# Substitutions in a minibinder against a DUF3718 domain-containing protein

The target is a DUF3718 domain-containing protein from *Pseudidiomarina aestuarii*.

Target sequence: MMKWLIRITLSIIIGSSGYHIPSQAQQLGVQNVSADTALAICSFIRTNDTRALKQKLQYERKRLRDIYTSVRCNNLSLIQFALRHNAHDVGRFLAISANPDSVMQAGDMEWAKLNNLLDTPTGNVLRERMTCVRKSRVNGAEESCSQLFRNNDSRTENTLSFRR

Starting binder sequence: QKEEKLISLIFKMAQNKKNFQEFKNFVKKEAPDDKELQKIVKELKKSAKNGPSMKAFKKFLKKTEGKKFLKLFEKWIME

Predicted structure:
């Protein structure tokens, strides 16, 4: 390994010192999220690692709602990125947990439809949740949507109950 | 710091068989003529479990081939 590492270091020293991590964070509209944290979030979604994603958010003391609109992965929302990579364990977690207004503002339903990704484990959860949210807002009965995901929870995860 | 966080992500990827195989194939696709880099990627899983200290890997990542490795890893993540 070390045998191949003979290189002219002068130009690399300047380049390596000038890594543009701040430019990635600046391009993503860094609003309480460092470039390193954004890369880690995208990495855990890319690799379908829901546990690592949850642990990273906990370590940073962030909720998904705090970072959903400020972190973009390849210029995609977190749900779109999960769908693109068939990361359905993470994708279902994102579809259940993301703020519905952020999901609508990102256009995640339309993006998934245009890319033929609604008929996937993540897409089905996304569609069911957002259909319920829209019906609840028209009818003024938002509590039914949390029950939908309560039934899908096998008592192992955070059961979201808005009834009380 | 930054390098340690990237190394942690690299080793976590290398421990997952599916993700490691995908990254290995990605490197073959993106750098078909760079046999040294392809060999380094093949050895990554072994290095992650039994391999040199974190310091030795940090040293590699600061060299030319190591920087190329990092660029491909970040590209693969964001692909």
């Amino acid at each position: 390994m070390m045998k191949w590492l003979i290189r002219i270091t002068l130009s690399i020293i300047i380049g390596s010192s000038g890594y543009h991590i701040p430019s990635q964070a600046q391009q993503l509209g860094v609003q309480n999220v460092s470039a390193d944290t954004a890369l880690a979030i995208c990495s855990f979604i890319r690799t379908n690692d829901t546990r690592a994603l949850k642990q990273k958010l906990q370590y940073e003391r962030k909720r998904l709602r705090d970072i959903y609109t400020s972190v973009r992965c390849n210029n995609l929302s977190l749900i779109q990125f999960a769908l693109r990579h068939n990361a359905h364990d993470v994708g279902r977690f994102l579809a259940i947990s993301a703020n519905p207004d952020s999901v609508m503002q990102a256009g995640d339903m339309e993006w998934a439809k245009l890319n033929n990704l609604l008929d996937t484990p993540t897409g089905n959860v996304l569609r069911e949740r957002m259909t319920c949210v829209r019906k609840s807002r028209v009818n003024g009965a938002e509590e039914s949507c949390s029950q939908l995901f309560r039934n899908n929870d096998s008592r192992t995860e955070n059961t979201l109950s808005f009834r009380r | 710091q930054k390098e340690e966080k990237l190394i942690s992500l690299i080793f976590k990827m290398a421990q997952n068989k599916k993700n490691f195989q995908e990254f290995k194939n990605f490197v073959k696709k993106e750098a078909p003529d760079d046999k040294e880099l392809q060999k380094i990627v093949k050895e990554l899983k072994k290095s992650a479990k039994n391999g040199p200290s974190m310091k030795a890997f940090k040293k590699f990542l600061k060299k030319t081939e190591g920087k190329k490795f990092l660029k491909l890893f970040e590209k693969w993540i964001m692909e």

All structures and all judgments of binding come from computational prediction, not from measurement.

## Lys63Glu and Ile77Glu

The binder mutant carrying Lys63Glu and Ile77Glu is disfavored by the calculation and cannot be placed reliably on the target. Lys63, in a loop, has no stable contact, whereas Ile77 in helix 5 rests against target Cys42 and Ser43. A carboxylate may suit that surface poorly, although the two substitutions are not separated. The starting sequence remains the working design.

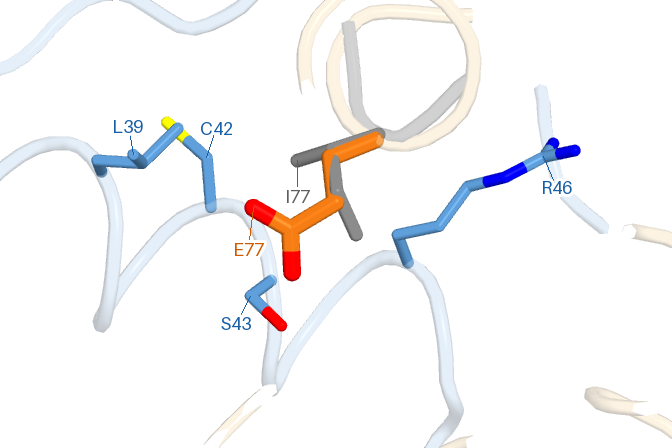
Ile77Glu overlaid on the earlier pose near target Leu39, Cys42, Ser43 and Arg46, with the old side chain gray, the new one orange and target residues blue. In every panel, a dashed line is a polar contact in that particular model; the description keeps to bonds found in a majority of the models.

## Leu9Ile

Leu9Ile leaves predicted affinity essentially unchanged. In helix 1, leucine lies against target Ala40, Ser43 and Phe44, and isoleucine keeps all but Phe44. The pose shifts and binder Ile77 reaches target Arg46, perhaps offsetting the loss. Leucine stays.

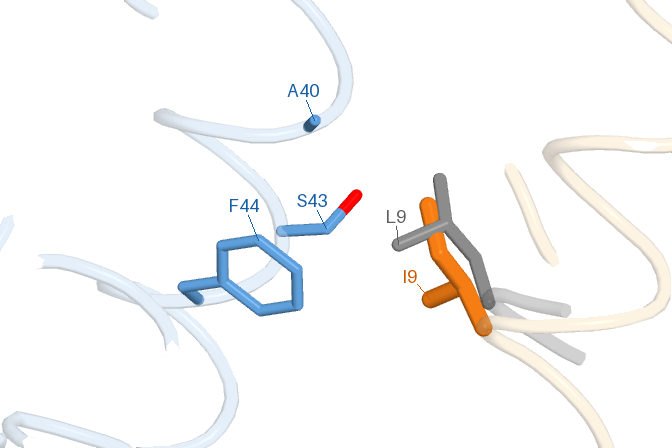
Leu9Ile beside target Ala40, Ser43 and Phe44.

## Met78Phe

With Met78Phe, the modelled interface improves. Methionine, at the end of helix 5, contacts target Cys42, Cys73 and Asn74. Phenylalanine keeps the cysteines and a backbone hydrogen bond to Asn74, and also reaches target Gln24, Ala25, Leu39 and Phe81. The broad, rigid ring probably fills this largely nonpolar pocket better than a flexible chain. Binder Ile77 also meets target Arg46 in the adjusted pose. Phe78 enters the working design.

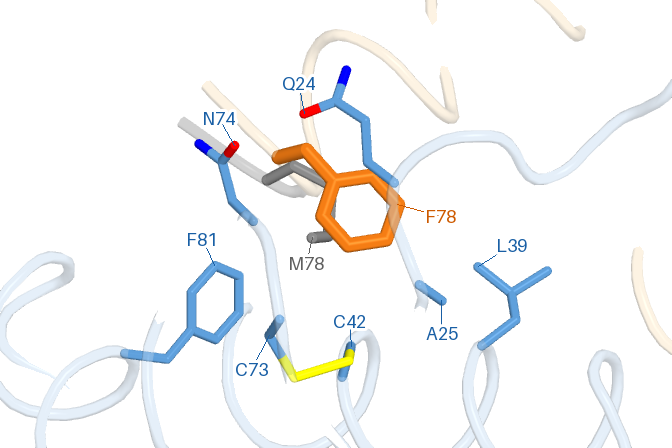
Met78Phe among target Gln24, Ala25, Leu39, Cys42, Cys73, Asn74 and Phe81.

## Leu9Phe, Glu74Asp, Ile77Val and Phe78Leu

Predicted affinity is lower for the mutant combining Leu9Phe, Glu74Asp, Ile77Val and Phe78Leu. The binder moves to a different surface, where Phe9 meets target Gly107, Glu110, Trp111 and Leu114, Val77 meets target Met109 and Glu110, and Leu78 meets target Met109 and Arg134. Binder Asp74 lies near the like-charged target Glu110. Smaller side chains at 77 and 78 may anchor the original site less well, but no single cause is isolated. None of the substitutions is kept.

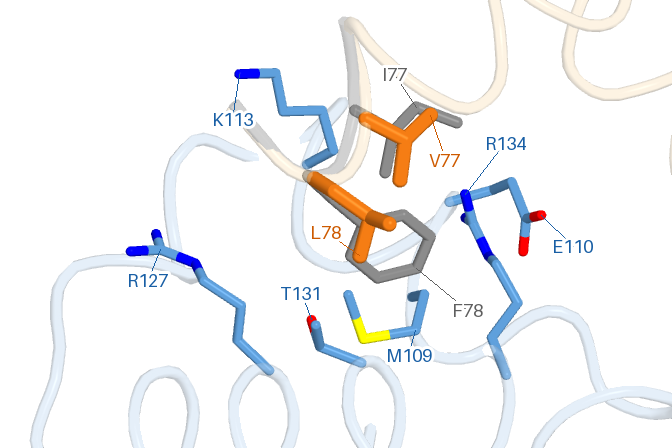
Phe78Leu and Ile77Val near target Met109, Glu110 and Arg134, with the old binder overlaid on the new pose.

## Lys2Gly and Leu9Arg

The modelled interface deteriorates with Lys2Gly and Leu9Arg. Binder position 2 only grazes target Asp36, before and after. Arg9 forms a salt bridge with Asp36 and retains target Ala40 and Phe44, but gives up Leu39 and Ser43. Helix 1 loses other packing as well: Lys5 no longer rests on target Asp36 and approaches the like-charged target Lys56, while Lys12 leaves target Phe44 and Ala52. The salt bridge apparently does not repay these losses, and the pair is dropped.

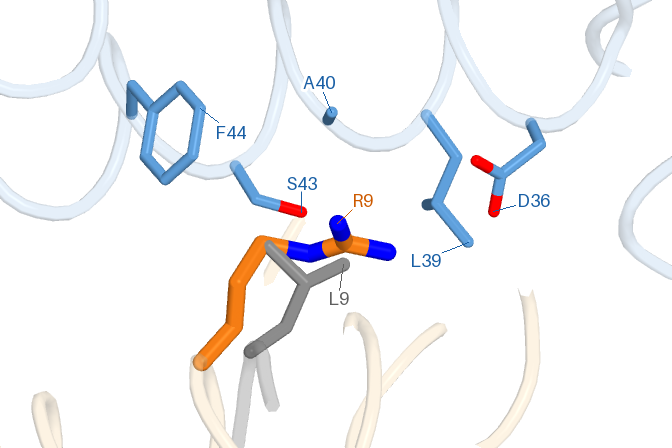
Leu9Arg beside target Asp36, Leu39, Ala40, Ser43 and Phe44.

## Lys12Arg and Glu74Ile

Together, Lys12Arg and Glu74Ile give a much higher predicted affinity. In the working design, Lys12 of helix 1 lies against target Phe44 and Ala52. Arginine keeps Ala52 and forms a salt bridge with target Asp49. In helix 5, Glu74 contacts target Pro22, whereas isoleucine settles against target Leu39. As the pose shifts, binder Met13 gains packing on target Thr47, and binder Phe78 on target Asn74. Charge pairing and hydrophobic packing are both plausible contributors, though their shares are unknown. Both substitutions are carried forward.

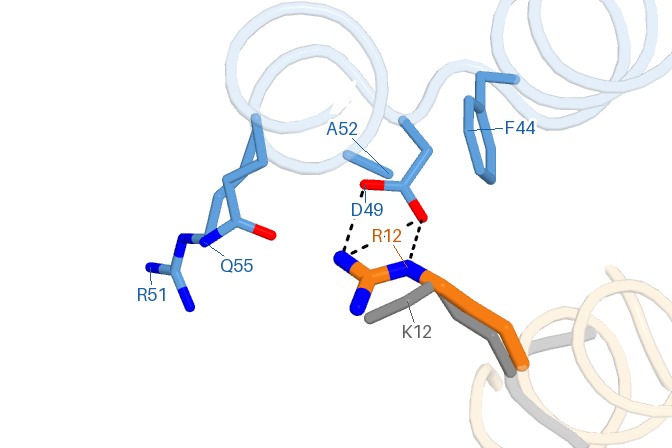
Lys12Arg near target Phe44, Asp49, Arg51, Ala52 and Gln55.

## Lys75Ala

The calculation is indifferent to Lys75Ala. This helix 5 lysine has no steady partner, and alanine only brushes target Ile8 in a shifted pose, so there seems little to gain or lose. Lysine is retained.

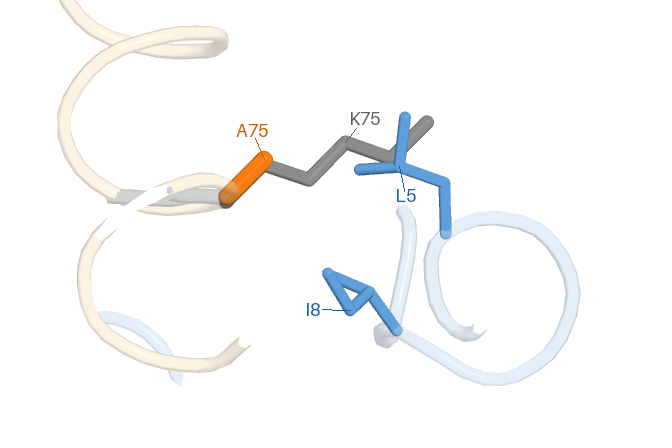
Lys75Ala near target Leu5 and Ile8, with the old binder overlaid on the new pose.

## Glu79Asp

Predicted affinity holds steady with Glu79Asp. Despite a shift in pose, either form of the binder's terminal residue makes a backbone hydrogen bond to target Arg84, which may explain why side-chain length matters little. The working design keeps Glu79.

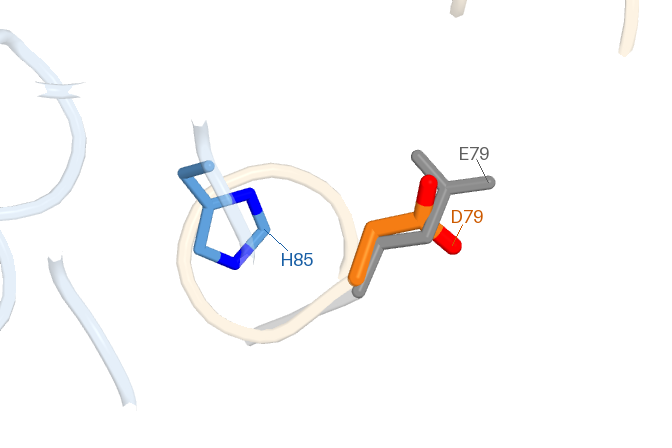
Glu79Asp near target His85, with the old binder overlaid on the new pose.

## Leu9Lys, Asn19Thr, Phe73Tyr and Glu79Leu

The mutant bearing Leu9Lys, Asn19Thr, Phe73Tyr and Glu79Leu is strongly disfavored by the calculation, and no dependable pose emerges. In the working design, Leu9 covers target Leu39, Ala40, Ser43 and Phe44, and Asn19 in helix 2 hydrogen-bonds to the backbone of target Thr47. Binder Phe73 scarcely reaches target Ser43, and binder Glu79 bonds to target Arg84. A charge on the largely nonpolar patch under position 9 is a plausible liability, but the other substitutions could also contribute. All are discarded.

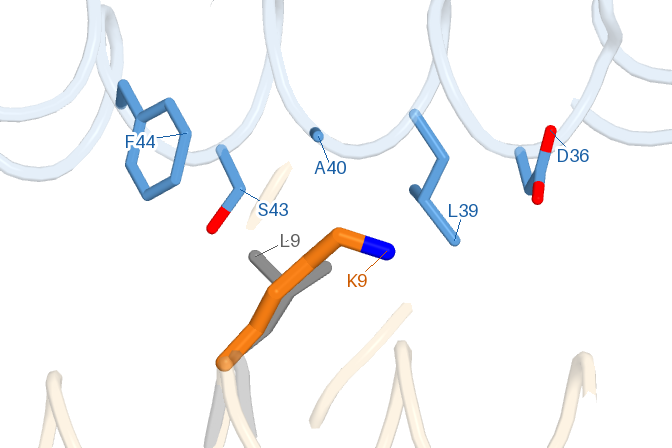
Leu9Lys overlaid on the earlier pose beside target Asp36, Leu39, Ala40, Ser43 and Phe44.

## Leu9Ile and Ile74Phe

Pairing Leu9Ile with Ile74Phe makes the modelled interface deteriorate sharply. Ile9 slides away from target Ser43 and Phe44 toward Asp36, while Phe74 extends beyond target Leu39 to Pro22, Gln24 and Ala25. The start of helix 1 gains contacts, but salt bridges from binder Lys5 to target Asp36 and from binder Arg12 to target Asp49 are lost. Because Leu9Ile alone was neutral in an earlier background, the bulky ring at 74, or the combination, may be displacing the binder. Neither is adopted.

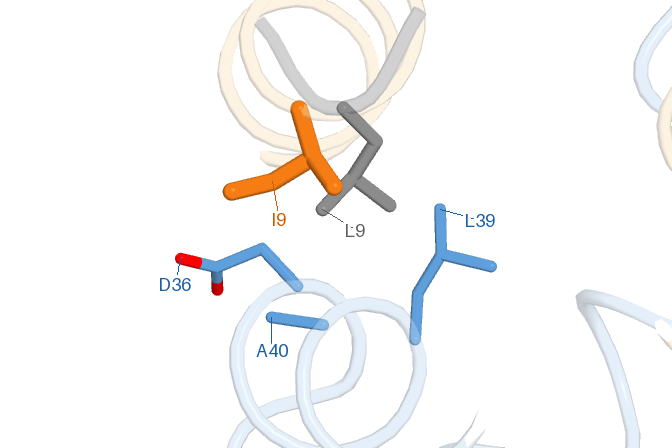
Leu9Ile beside target Asp36, Leu39 and Ala40, with the old binder overlaid on the new pose.

## Lys75Glu

Lys75Glu makes no appreciable difference to the modelled interface. Glutamate has only a glancing contact with target Ser11, where lysine has no lasting one. Tolerance of both alanine and a reversed charge suggests a peripheral position. Lys75 again stays.

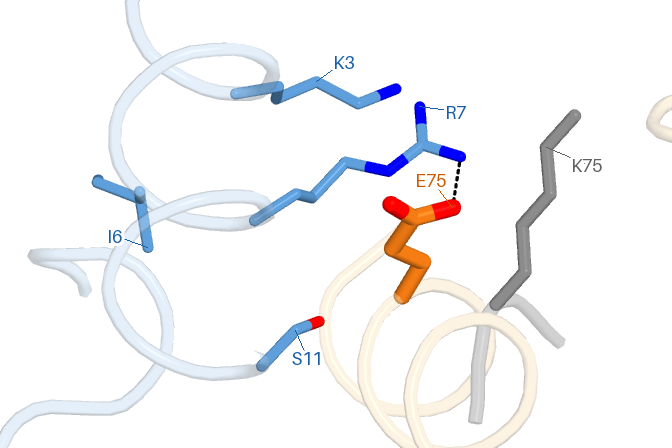
Lys75Glu near target Lys3, Ile6, Arg7 and Ser11.

## Lys2Thr, Lys5Leu, Phe20Tyr and Lys63Arg

The mutant with Lys2Thr, Lys5Leu, Phe20Tyr and Lys63Arg is favored by the calculation. Where Lys2 has no steady contact, threonine rests on target Ile21 and hydrogen-bonds to target Asp36. Leu5 trades the lysine's salt bridge with Asp36 for added packing on target Leu39. Binder positions 20 and 63 stay clear of the target.

In the shifted pose, binder Glu3 and Leu61 engage target Tyr19, and binder Leu6 meets target Leu39. Binder Leu9 releases target Leu39 and Ala40, and binder Met13 releases target Thr47. A closer fit at the start of helix 1 is a reasonable explanation, though no substitution can be credited alone. All join the working design.

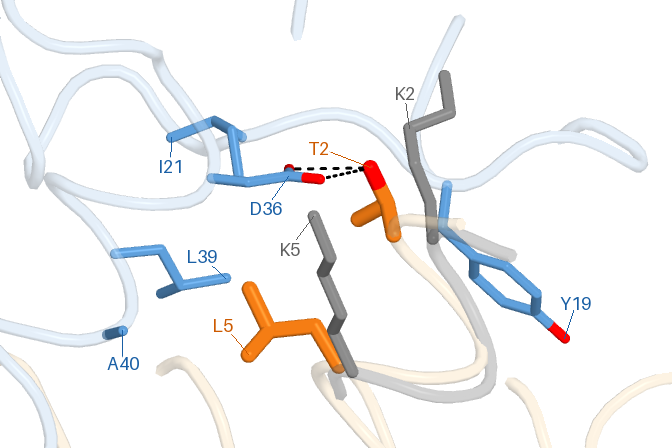
Lys5Leu and Lys2Thr near target Tyr19, Ile21, Asp36, Leu39 and Ala40, with the old binder overlaid on the new pose.

## Leu9Asn

Leu9Asn results in lower predicted affinity. Leucine packs against target Ser43 and Phe44, whereas asparagine hydrogen-bonds to target Ser43 and Thr47 while still touching Phe44. The binder shifts, its Leu5 leaving target Asp36 and Leu39 for Lys56 and its Glu3 losing target Tyr19. The new bonds probably do not cover the cost of burying an amide and rearranging helix 1. Leu9 is retained.

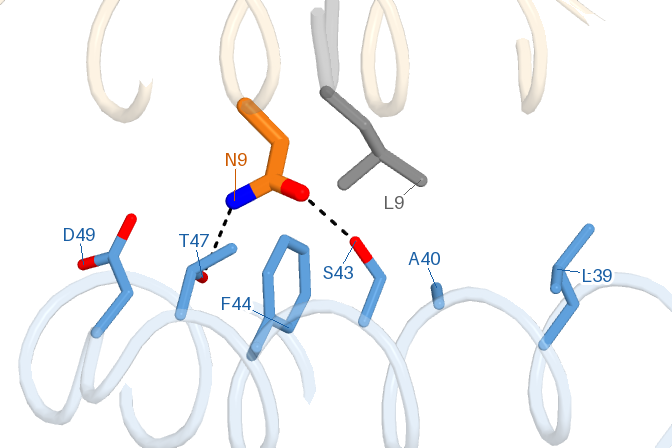
Leu9Asn among target Leu39, Ala40, Ser43, Phe44, Thr47 and Asp49.

## Leu6Met

With Leu6Met, predicted affinity is about the same. Methionine in helix 1 makes only marginal contact with target Leu39, on which leucine packs. Binder Leu9 takes up contact with Leu39, possibly compensating, while binder Leu61 loses its backbone hydrogen bond to target Tyr19. The substitution is not kept.

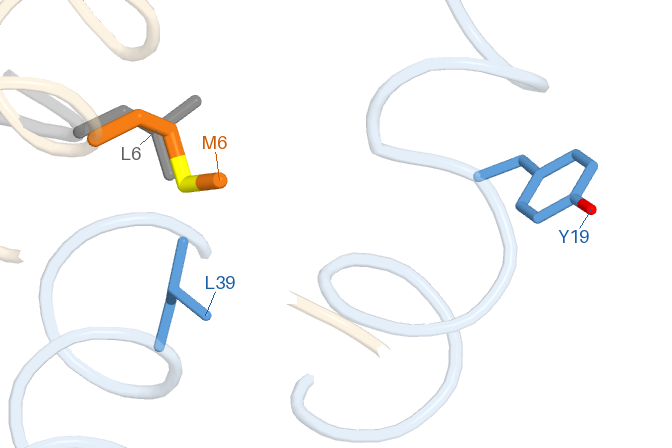
Leu6Met near target Tyr19 and Leu39.

## Ile77Asp

The modelled interface deteriorates severely with Ile77Asp, and the binder's position becomes uncertain. Isoleucine packs against target Ser43 and Arg46 and makes a backbone hydrogen bond to the latter. Although an acid beside arginine might look attractive, this site appears to need nonpolar bulk, consistent with the earlier mutant containing Ile77Glu. Ile77 remains.

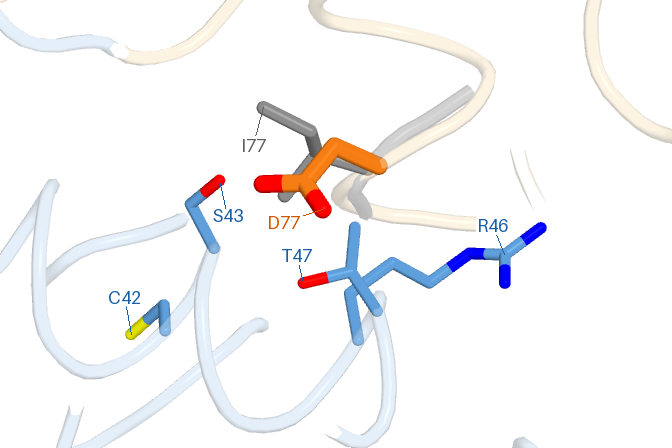
Ile77Asp overlaid on the earlier pose near target Cys42, Ser43, Arg46 and Thr47.

## Final design and target preferences

The best design carries Lys2Thr, Lys5Leu, Lys12Arg, Phe20Tyr, Lys63Arg, Glu74Ile and Met78Phe. Its interface is confidently modelled, and its predicted affinity is far higher than that of the starting binder.

Final binder sequence: QTEELLISLIFRMAQNKKNYQEFKNFVKKEAPDDKELQKIVKELKKSAKNGPSMKAFKKFLKRTEGKKFLKLFIKWIFE

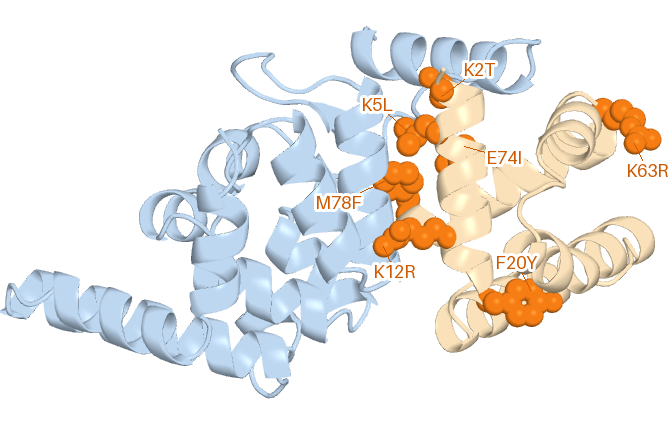
The final complex, with the target pale blue, the binder pale orange and side chains that differ from the start as orange spheres.

The predictions favor a binder whose helices 1 and 5 present hydrophobic side chains around the target helix spanning Asp36 to Thr47. The clearest preferences are phenylalanine at binder position 78, in the pocket lined by target Leu39, Cys42, Cys73 and Phe81; isoleucine at 77, against target Ser43 and Arg46; and leucine or a similar aliphatic residue at 9, against target Ser43 and Phe44.

Combined substitutions also support threonine at binder position 2 by target Asp36, leucine at 5 by target Leu39, arginine at 12 by target Asp49, and isoleucine at 74, finally beside target Pro22. Binder Asn19, Glu22 and Trp76 engage target Arg46 or Thr47, but none was tested alone. Binder positions 6, 75 and 79 tolerate the single substitutions tried.

The calculation argues against acids at binder position 77, polar or charged residues at 9 and, less certainly, an aromatic ring at 74. In these models, a new hydrogen bond or salt bridge does not ensure a gain when it disturbs the surrounding packing.